# Nanobody design against a Russulaceae Smr domain-containing protein

Target sequence: MHVCLAHNLQIEERTIDVHRLKTREAIRKAEIAIRDALAAGDTRLRVICGSGNHSLGKIPSLKLALVAAMEQHRIETEVDPYNPGVLNIKLPIS

Starting nanobody, numbered sequentially along the chain: QVQLVESGGGLVQVGGSLRLSCVVSGSVDSYAIMGWYRQAPGKRREMVADIFGSGNIYYAGSVKGRFTISRDNAKKTSYLQMNNVKPEDTGVYYCRLFSGRGYWGQGTQVTVSS

In silico complex, binder last:
Amino acid sequence: MHVCLAHNLQIEERTIDVHRLKTREAIRKAEIAIRDALAAGDTRLRVICGSGNHSLGKIPSLKLALVAAMEQHRIETEVDPYNPGVLNIKLPIS
Amino acid sequence: QVQLVESGGGLVQVGGSLRLSCVVSGSVDSYAIMGWYRQAPGKRREMVADIFGSGNIYYAGSVKGRFTISRDNAKKTSYLQMNNVKPEDTGVYYCRLFSGRGYWGQGTQVTVSS
Repeated sequence: MHVCLAHNLQIEERTIDVHRLKTREAIRKAEIAIRDALAAGDTRLRVICGSGNHSLGKIPSLKLALVAAMEQHRIETEVDPYNPGVLNIKLPIS
Repeated sequence: QVQLVESGGGLVQVGGSLRLSCVVSGSVDSYAIMGWYRQAPGKRREMVADIFGSGNIYYAGSVKGRFTISRDNAKKTSYLQMNNVKPEDTGVYYCRLFSGRGYWGQGTQVTVSS
């Protein structure tokens, strides 16, 4: 009983870090992580993409590209309310 | 109502080739993740190949260079070309579609014999 419950209780949130990657590479890593998360039945994926202290706008270009890629697949995203360098990807329960 | 139907499975000799097809019926939005998974007896279902709406394609390391995934959006069909098959490729192959939600086919058996 404890071993089975411990496995369920110890499910860690899936996280990838793409903040140092070029846009194409970041999208590929995110897609692989989404595939793995969907196969595992995970409902969330955290993507560390960087806060982007850029003069170009309020949102870093990498974050915008990731959001656009997720929308192409009908995947909902949310910027982490406590860490603007993190994009939370919401996956449907399957 | 979305349904996925695999075909093309069967018996194939080691080193041979086989082509699997997956036809999607029903109403599906554009730009979906289409993929192939497989399950051998007593093992977990594992990813074989995926193609994303971006056009990016991903393979399991064990099939790279031997298998090719493709899709024909007009026919709502994905294909898995299996070349130079090995005994470890034996299993039930499942088509998968993700478009807002996930869908699985019923599976098609591939058996590699010596």

All structures and outcomes here come from computed predictions, not from measurements.

## The CDR3 hydrophobic contact and the CDR2 loop

If you make F98L in the starting binder, predicted binding to the target goes down sharply. F98, in CDR3, rests against a hydrophobic patch formed by target L38, I75 and P92. With leucine, the model cannot place the binder reliably, which suggests that the patch needs the broader surface of the ring.

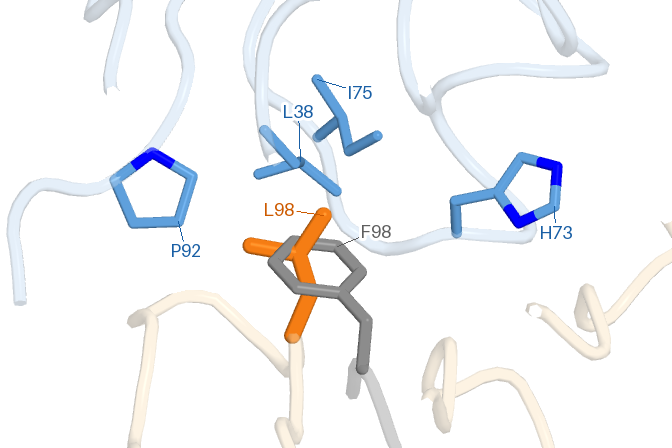
F98L beside target L38, H73, I75 and P92, with the old side chain in gray, the new one in orange and target residues in blue. Each close-up shows one of several predicted models, with close polar atoms joined by dashes; the text goes by what most predictions agree on, which may be fewer bonds.

The model says G53R greatly weakens the interface relative to the starting design. The backbone of G53, in CDR2, hydrogen-bonds to target H73, while the arginine variant has no dependable binding mode. A loop this close to the target may lack room for a long side chain, or may need glycine's flexibility.

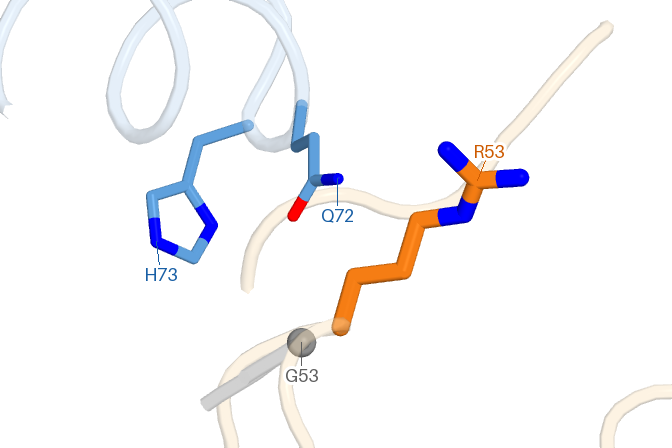
G53R near target Q72 and H73.

The predicted binding call for Y58H is a large loss against the starting design. Y58, in CDR2, hydrogen-bonds to target E31 and lies against both E31 and I32. The variant's placement is uncertain. Histidine can also form hydrogen bonds, but it is shorter and more polar, so it probably cannot do both jobs.

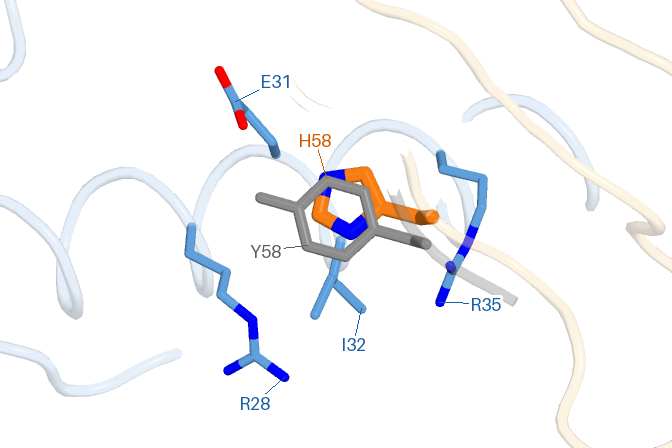
Y58H with target R28, E31, I32 and R35.

The computed binding outcome for S54T, compared with the starting design, is a gain. Threonine keeps this CDR2 position's hydrogen bond to target E31 and adds packing against target H73, plausibly through its extra methyl group. CDR1 contacts shift too: binder S30 meets target R74 and binder A32 meets H73, while binder Y31 and I33 let go of Q72 and H73, respectively. S54T is carried forward in the running best.

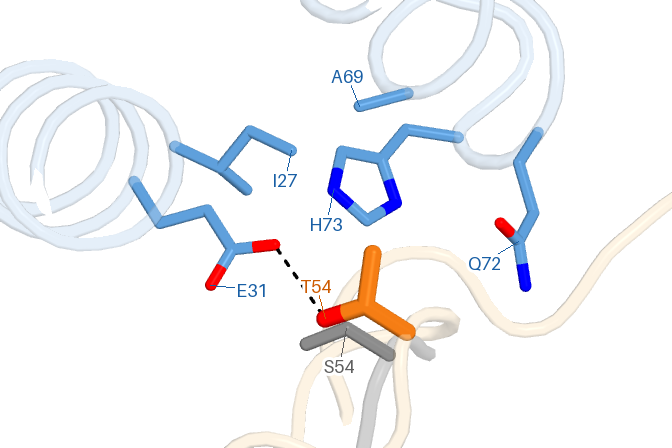
S54T among target I27, E31, A69, Q72 and H73.

Next to the running best, the variant with F52L and R101G is predicted to bind far worse. F52, in CDR2, sits against target E31 and H73, whereas R101, in CDR3, only grazes target P92. The double mutant yields no trustworthy complex. Losing the ring is a plausible cause, but this design cannot separate the two mutations.

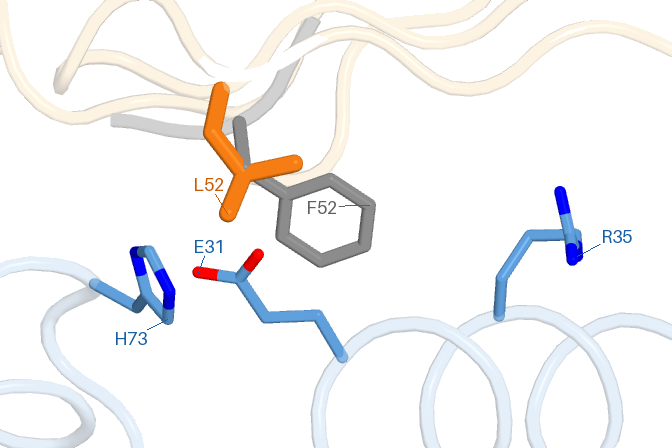
F52L laid onto the earlier design's pose, beside target E31, R35 and H73.

## CDR1 and neighboring loops around target E31, H73 and R74

With Y31E in the binder, predicted affinity for the target worsens greatly. This CDR1 tyrosine has no persistent target contact in the running best, yet the glutamate variant cannot be positioned with confidence. The contacts do not explain the result.

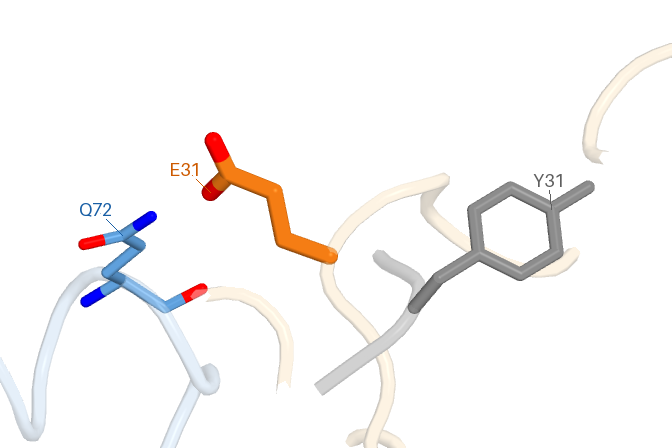
Binder mutation Y31E near target Q72.

If you make N56K in the running best, modelled binding drops steeply. N56 is one of the CDR2 residues that hydrogen-bond to target E31. Lysine might seem a natural partner for a glutamate, but no convincing complex emerges. It may be too long for the hydrogen-bond geometry, or its charge may be unwelcome near target R28.

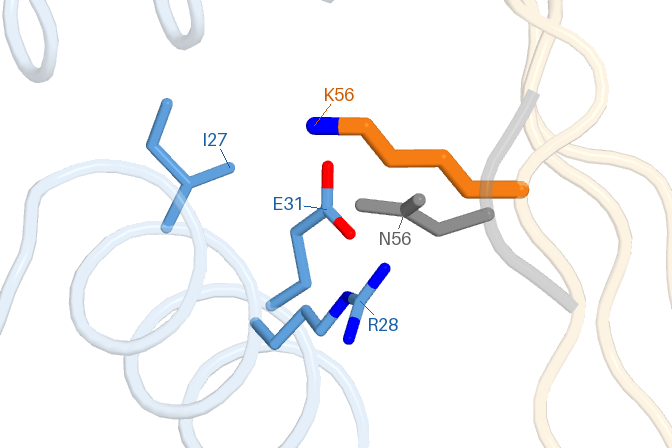
N56K superimposed on the earlier design's pose, with target I27, R28 and E31.

The model says A32G strengthens the interface. In CDR1, alanine lies against target H73, while glycine only brushes Q72, H73 and R74. The new contacts appear elsewhere: binder I33 returns to target H73, framework Y37 reaches target A39, and F52 reaches target I34. Binder S30 loses its contact with target R74, D50 its salt bridge to target R35, and G53 its backbone hydrogen bond to target Q72. Removing the methyl group may let the binder settle into better nonpolar packing. A32G joins S54T in the running best.

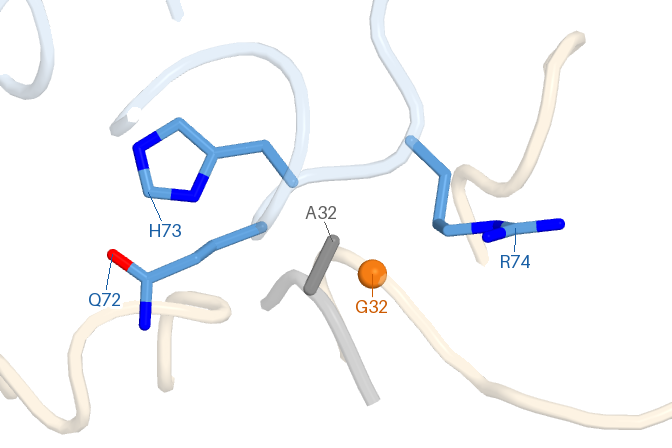
A32G beside target Q72, H73 and R74.

The computed binding call for Y31F with G100D is a loss. Binder Y31 makes only glancing contact with target R74, and phenylalanine makes no lasting contact. In CDR3, G100 has a backbone-to-backbone hydrogen bond with R74, which aspartate trades for faint contact with target R74 and P92. Binder R96 gains a hydrogen bond to target S94, but Y37 and F52 part from target A39 and R35, respectively. The missing backbone bond may matter, though neither mutation is tested alone.

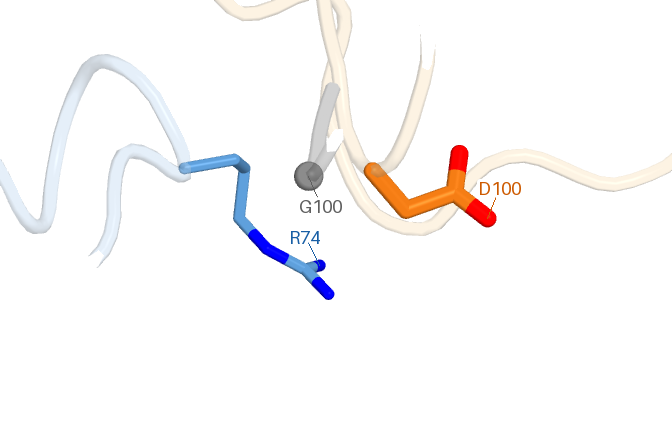
G100D next to target R74.

The predicted outcome for I33L with F52H, measured against the running best only in the model, is a large loss of binding. Binder I33 contacts target H73, and F52 spans target E31, I34, R35 and H73. The variant finds no reliable placement. A smaller, polar ring probably fills the F52 site poorly, but the altered branching at position 33 could also contribute.

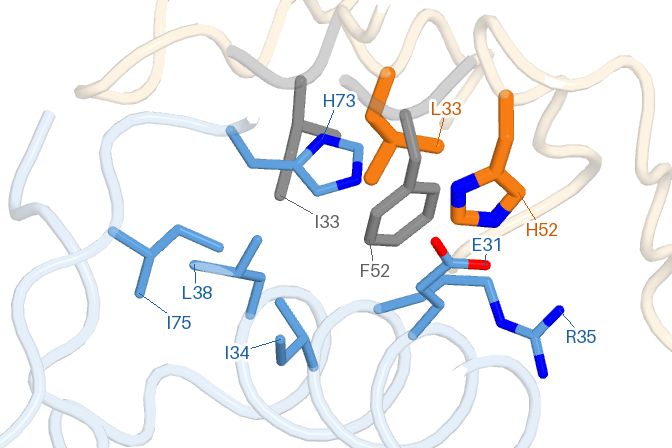
F52H and I33L amid target E31, I34, R35, L38, H73 and I75.

## The target's C-terminal end, the central ring site and R74

Next to the running best, the variant with G32D and G102A is expected to bind far worse. Binder D32 replaces glycine's light contacts with packing against target H73 and R74 and a salt bridge to R74. In CDR3, A102 keeps glycine's backbone hydrogen bonds to target P92 and S94. CDR2 loses packing, however: T54 against target A69 and H73, and N56 against target E31. The new salt bridge may come at the expense of the CDR2 fit, although the loss cannot be assigned to either mutation.

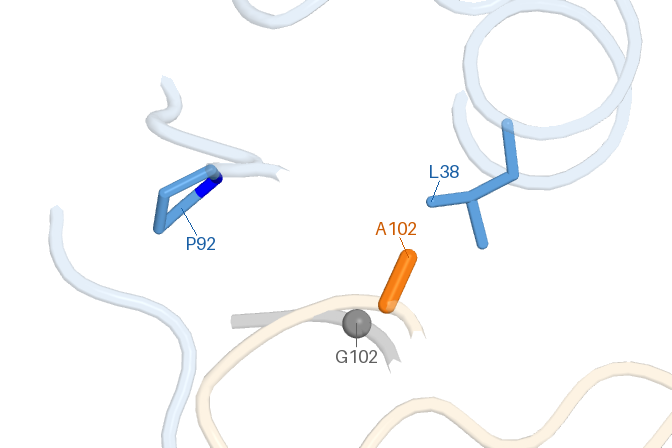
G102A with target L38 and P92.

With G102I, computed affinity falls far below that of the running best. Isoleucine lies against target P92 and S94, but glycine's backbone hydrogen bonds to them disappear. Binder G100 also loses its backbone bond to target R74, and F52 its contact with target R35. A bulky β-branched side chain probably displaces the CDR3 backbone, at a cost the added packing does not repay.

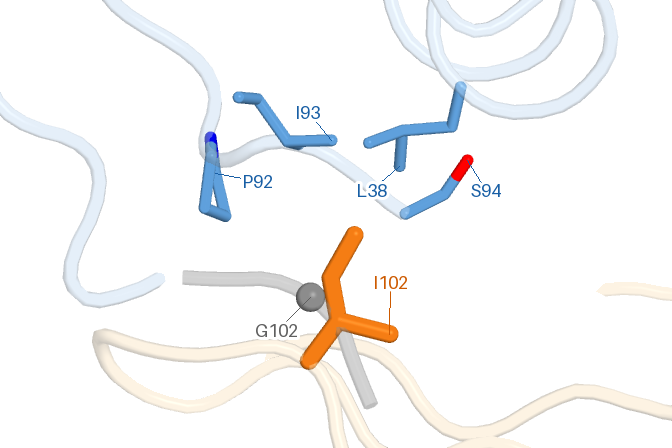
G102I beside target L38, P92, I93 and S94.

If you make F52L on its own in the running best, predicted binding goes down sharply. The phenylalanine touches target E31, I34, R35 and H73, and with leucine the model no longer settles on a complex. Here the effect belongs to position 52 alone. Hydrophobic character is apparently not enough without the ring's size and flat face.

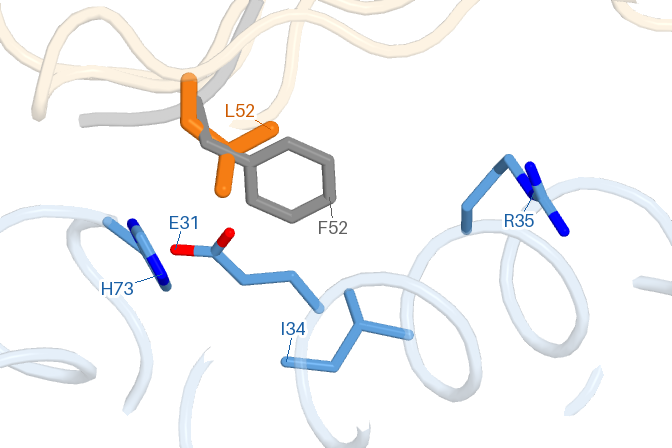
F52L overlaid on the earlier design's pose, with target E31, I34, R35 and H73.

The model says Y31E together with G100R strengthens the interface. Binder E31 turns the tyrosine's marginal contact with target R74 into a salt bridge. R100 keeps glycine's backbone hydrogen bond to R74, lies along that residue and forms a salt bridge with target E71. Binder D29 also gains packing against R74.

Both new charges complement the target, but neither mutation can take sole credit. Y31E alone is a large predicted loss in the earlier design, so its effect seems to depend on context, perhaps on G32 or R100. Both mutations enter the running best.

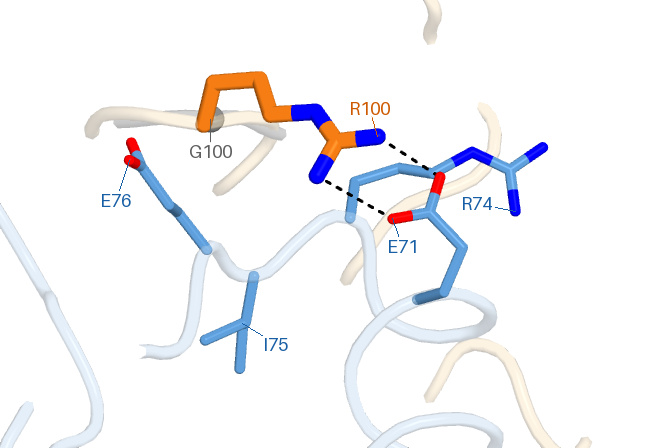
G100R among target E71, R74, I75 and E76.

The predicted binding call for F52N is a large loss. F52 still bridges target E31, I34, R35 and H73, and the asparagine variant has no well-defined placement. A small amide probably cannot cover that surface, in keeping with the leucine and histidine designs.

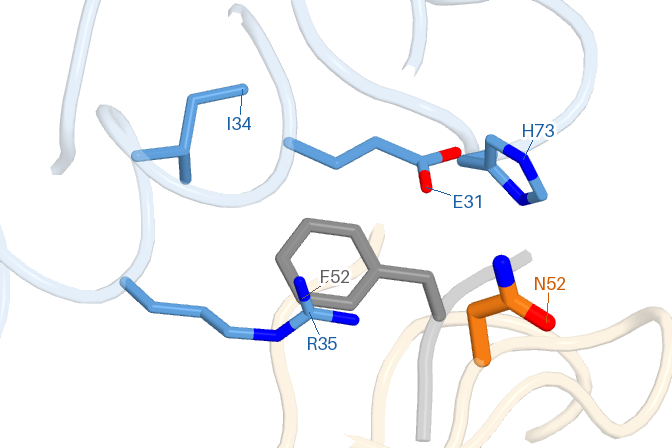
F52N facing target E31, I34, R35 and H73.

## CDR3 around target L38 and P92

The computed binding outcome for G102R, with the running best as the point of comparison, is a wash. Arginine preserves the backbone hydrogen bond to target P92, rests against target L38 and I93, and hydrogen-bonds to the backbones of target D42 and L91. Meanwhile, binder R96 loses both its packing and its hydrogen bond with L38. One arginine's gains seem to offset the other's losses, and G102 stays.

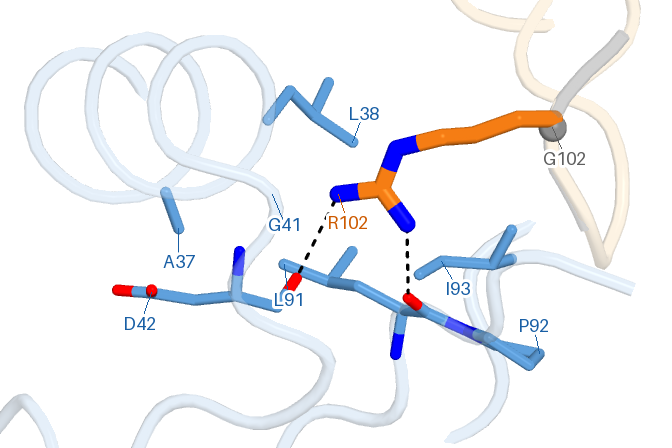
G102R surrounded by target residues including L38, D42, L91, P92 and I93.

Next to the running best, which now carries Y31E and G100R, the G102I variant is predicted to bind worse. Isoleucine again exchanges the backbone bond to target P92 for packing against P92 and S94. Binder R96 loses its hydrogen bond to the target L38 backbone, and R101 its contact with target S94. Since arginine is tolerated here, branching near the backbone is a likelier problem than size alone.

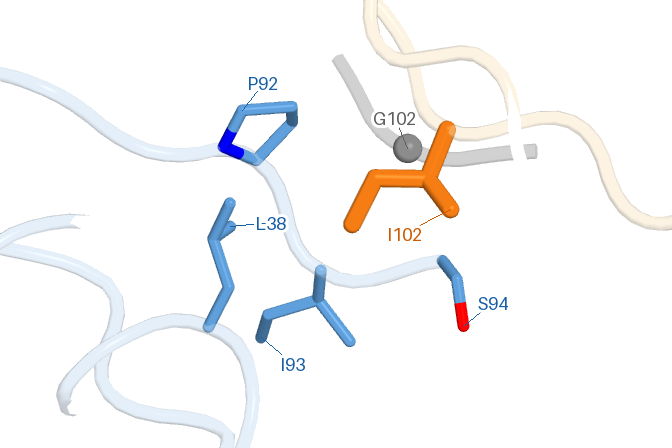
G102I with target L38, P92, I93 and S94.

With F98L in the running best, predicted affinity worsens. Leucine holds on to target L38 and P92 but misses I75 and L91, which the ring reaches. Binder S99 gains contact with target R74, while Y37 leaves target A39, F52 leaves target R35, and R96 loses its hydrogen bond to the L38 backbone. The penalty is milder than in the starting design, but leucine again appears too small for the patch.

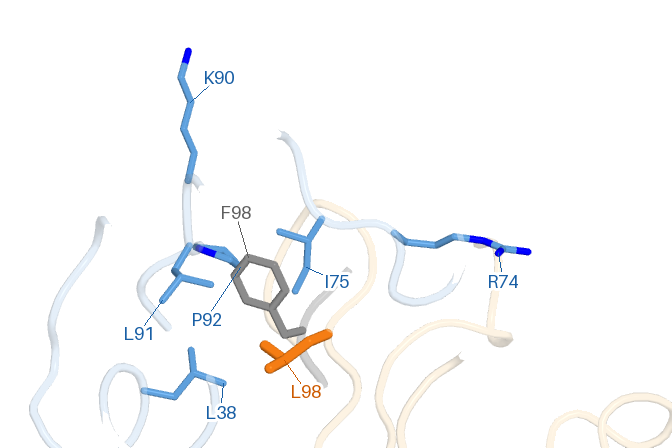
F98L against target L38, R74, I75, K90, L91 and P92.

## The whole interface

The best design overall carries Y31E, A32G, S54T and G100R. It is predicted to bind far better than the starting nanobody, and its interface is modelled with confidence.

Final sequence: QVQLVESGGGLVQVGGSLRLSCVVSGSVDSEGIMGWYRQAPGKRREMVADIFGTGNIYYAGSVKGRFTISRDNAKKTSYLQMNNVKPEDTGVYYCRLFSRRGYWGQGTQVTVSS

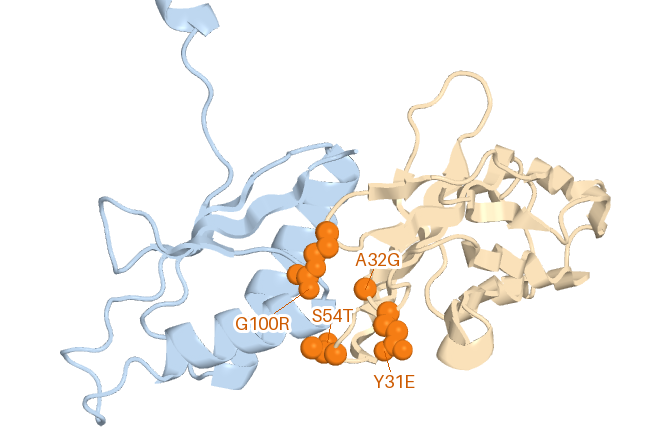
The final complex, with the target in pale blue, the binder in pale orange and side chains that differ from the start as orange spheres.

The predictions favor a binder with large aromatic side chains at three positions: F52 between target E31, I34, R35 and H73; F98 on target L38, I75, L91 and P92; and Y58 over target E31 and I32. Around target E31 they favor neutral hydrogen-bond donors, supplied by T54, N56 and Y58. Glycine is the preferred residue among those tried at binder positions 32 and 53.

Near target R74 and E71, the predictions favor complementary charges, with binder D29 and E31 pairing with R74 and binder R100 with E71. The support for binder E31 and R100 applies to the pair. CDR3 does best when it keeps its backbone hydrogen bonds from position 100 to target R74 and from position 102, as glycine or arginine, to target P92.

The changes to avoid, according to the model, are smaller side chains at binder positions 52, 58 and 98, long positive ones at 53 and 56, and isoleucine at 102. Aspartate at 32 or 100 is also suspect, though each appears only alongside another mutation. An added contact is not expected to help if it costs existing backbone bonds or packing elsewhere.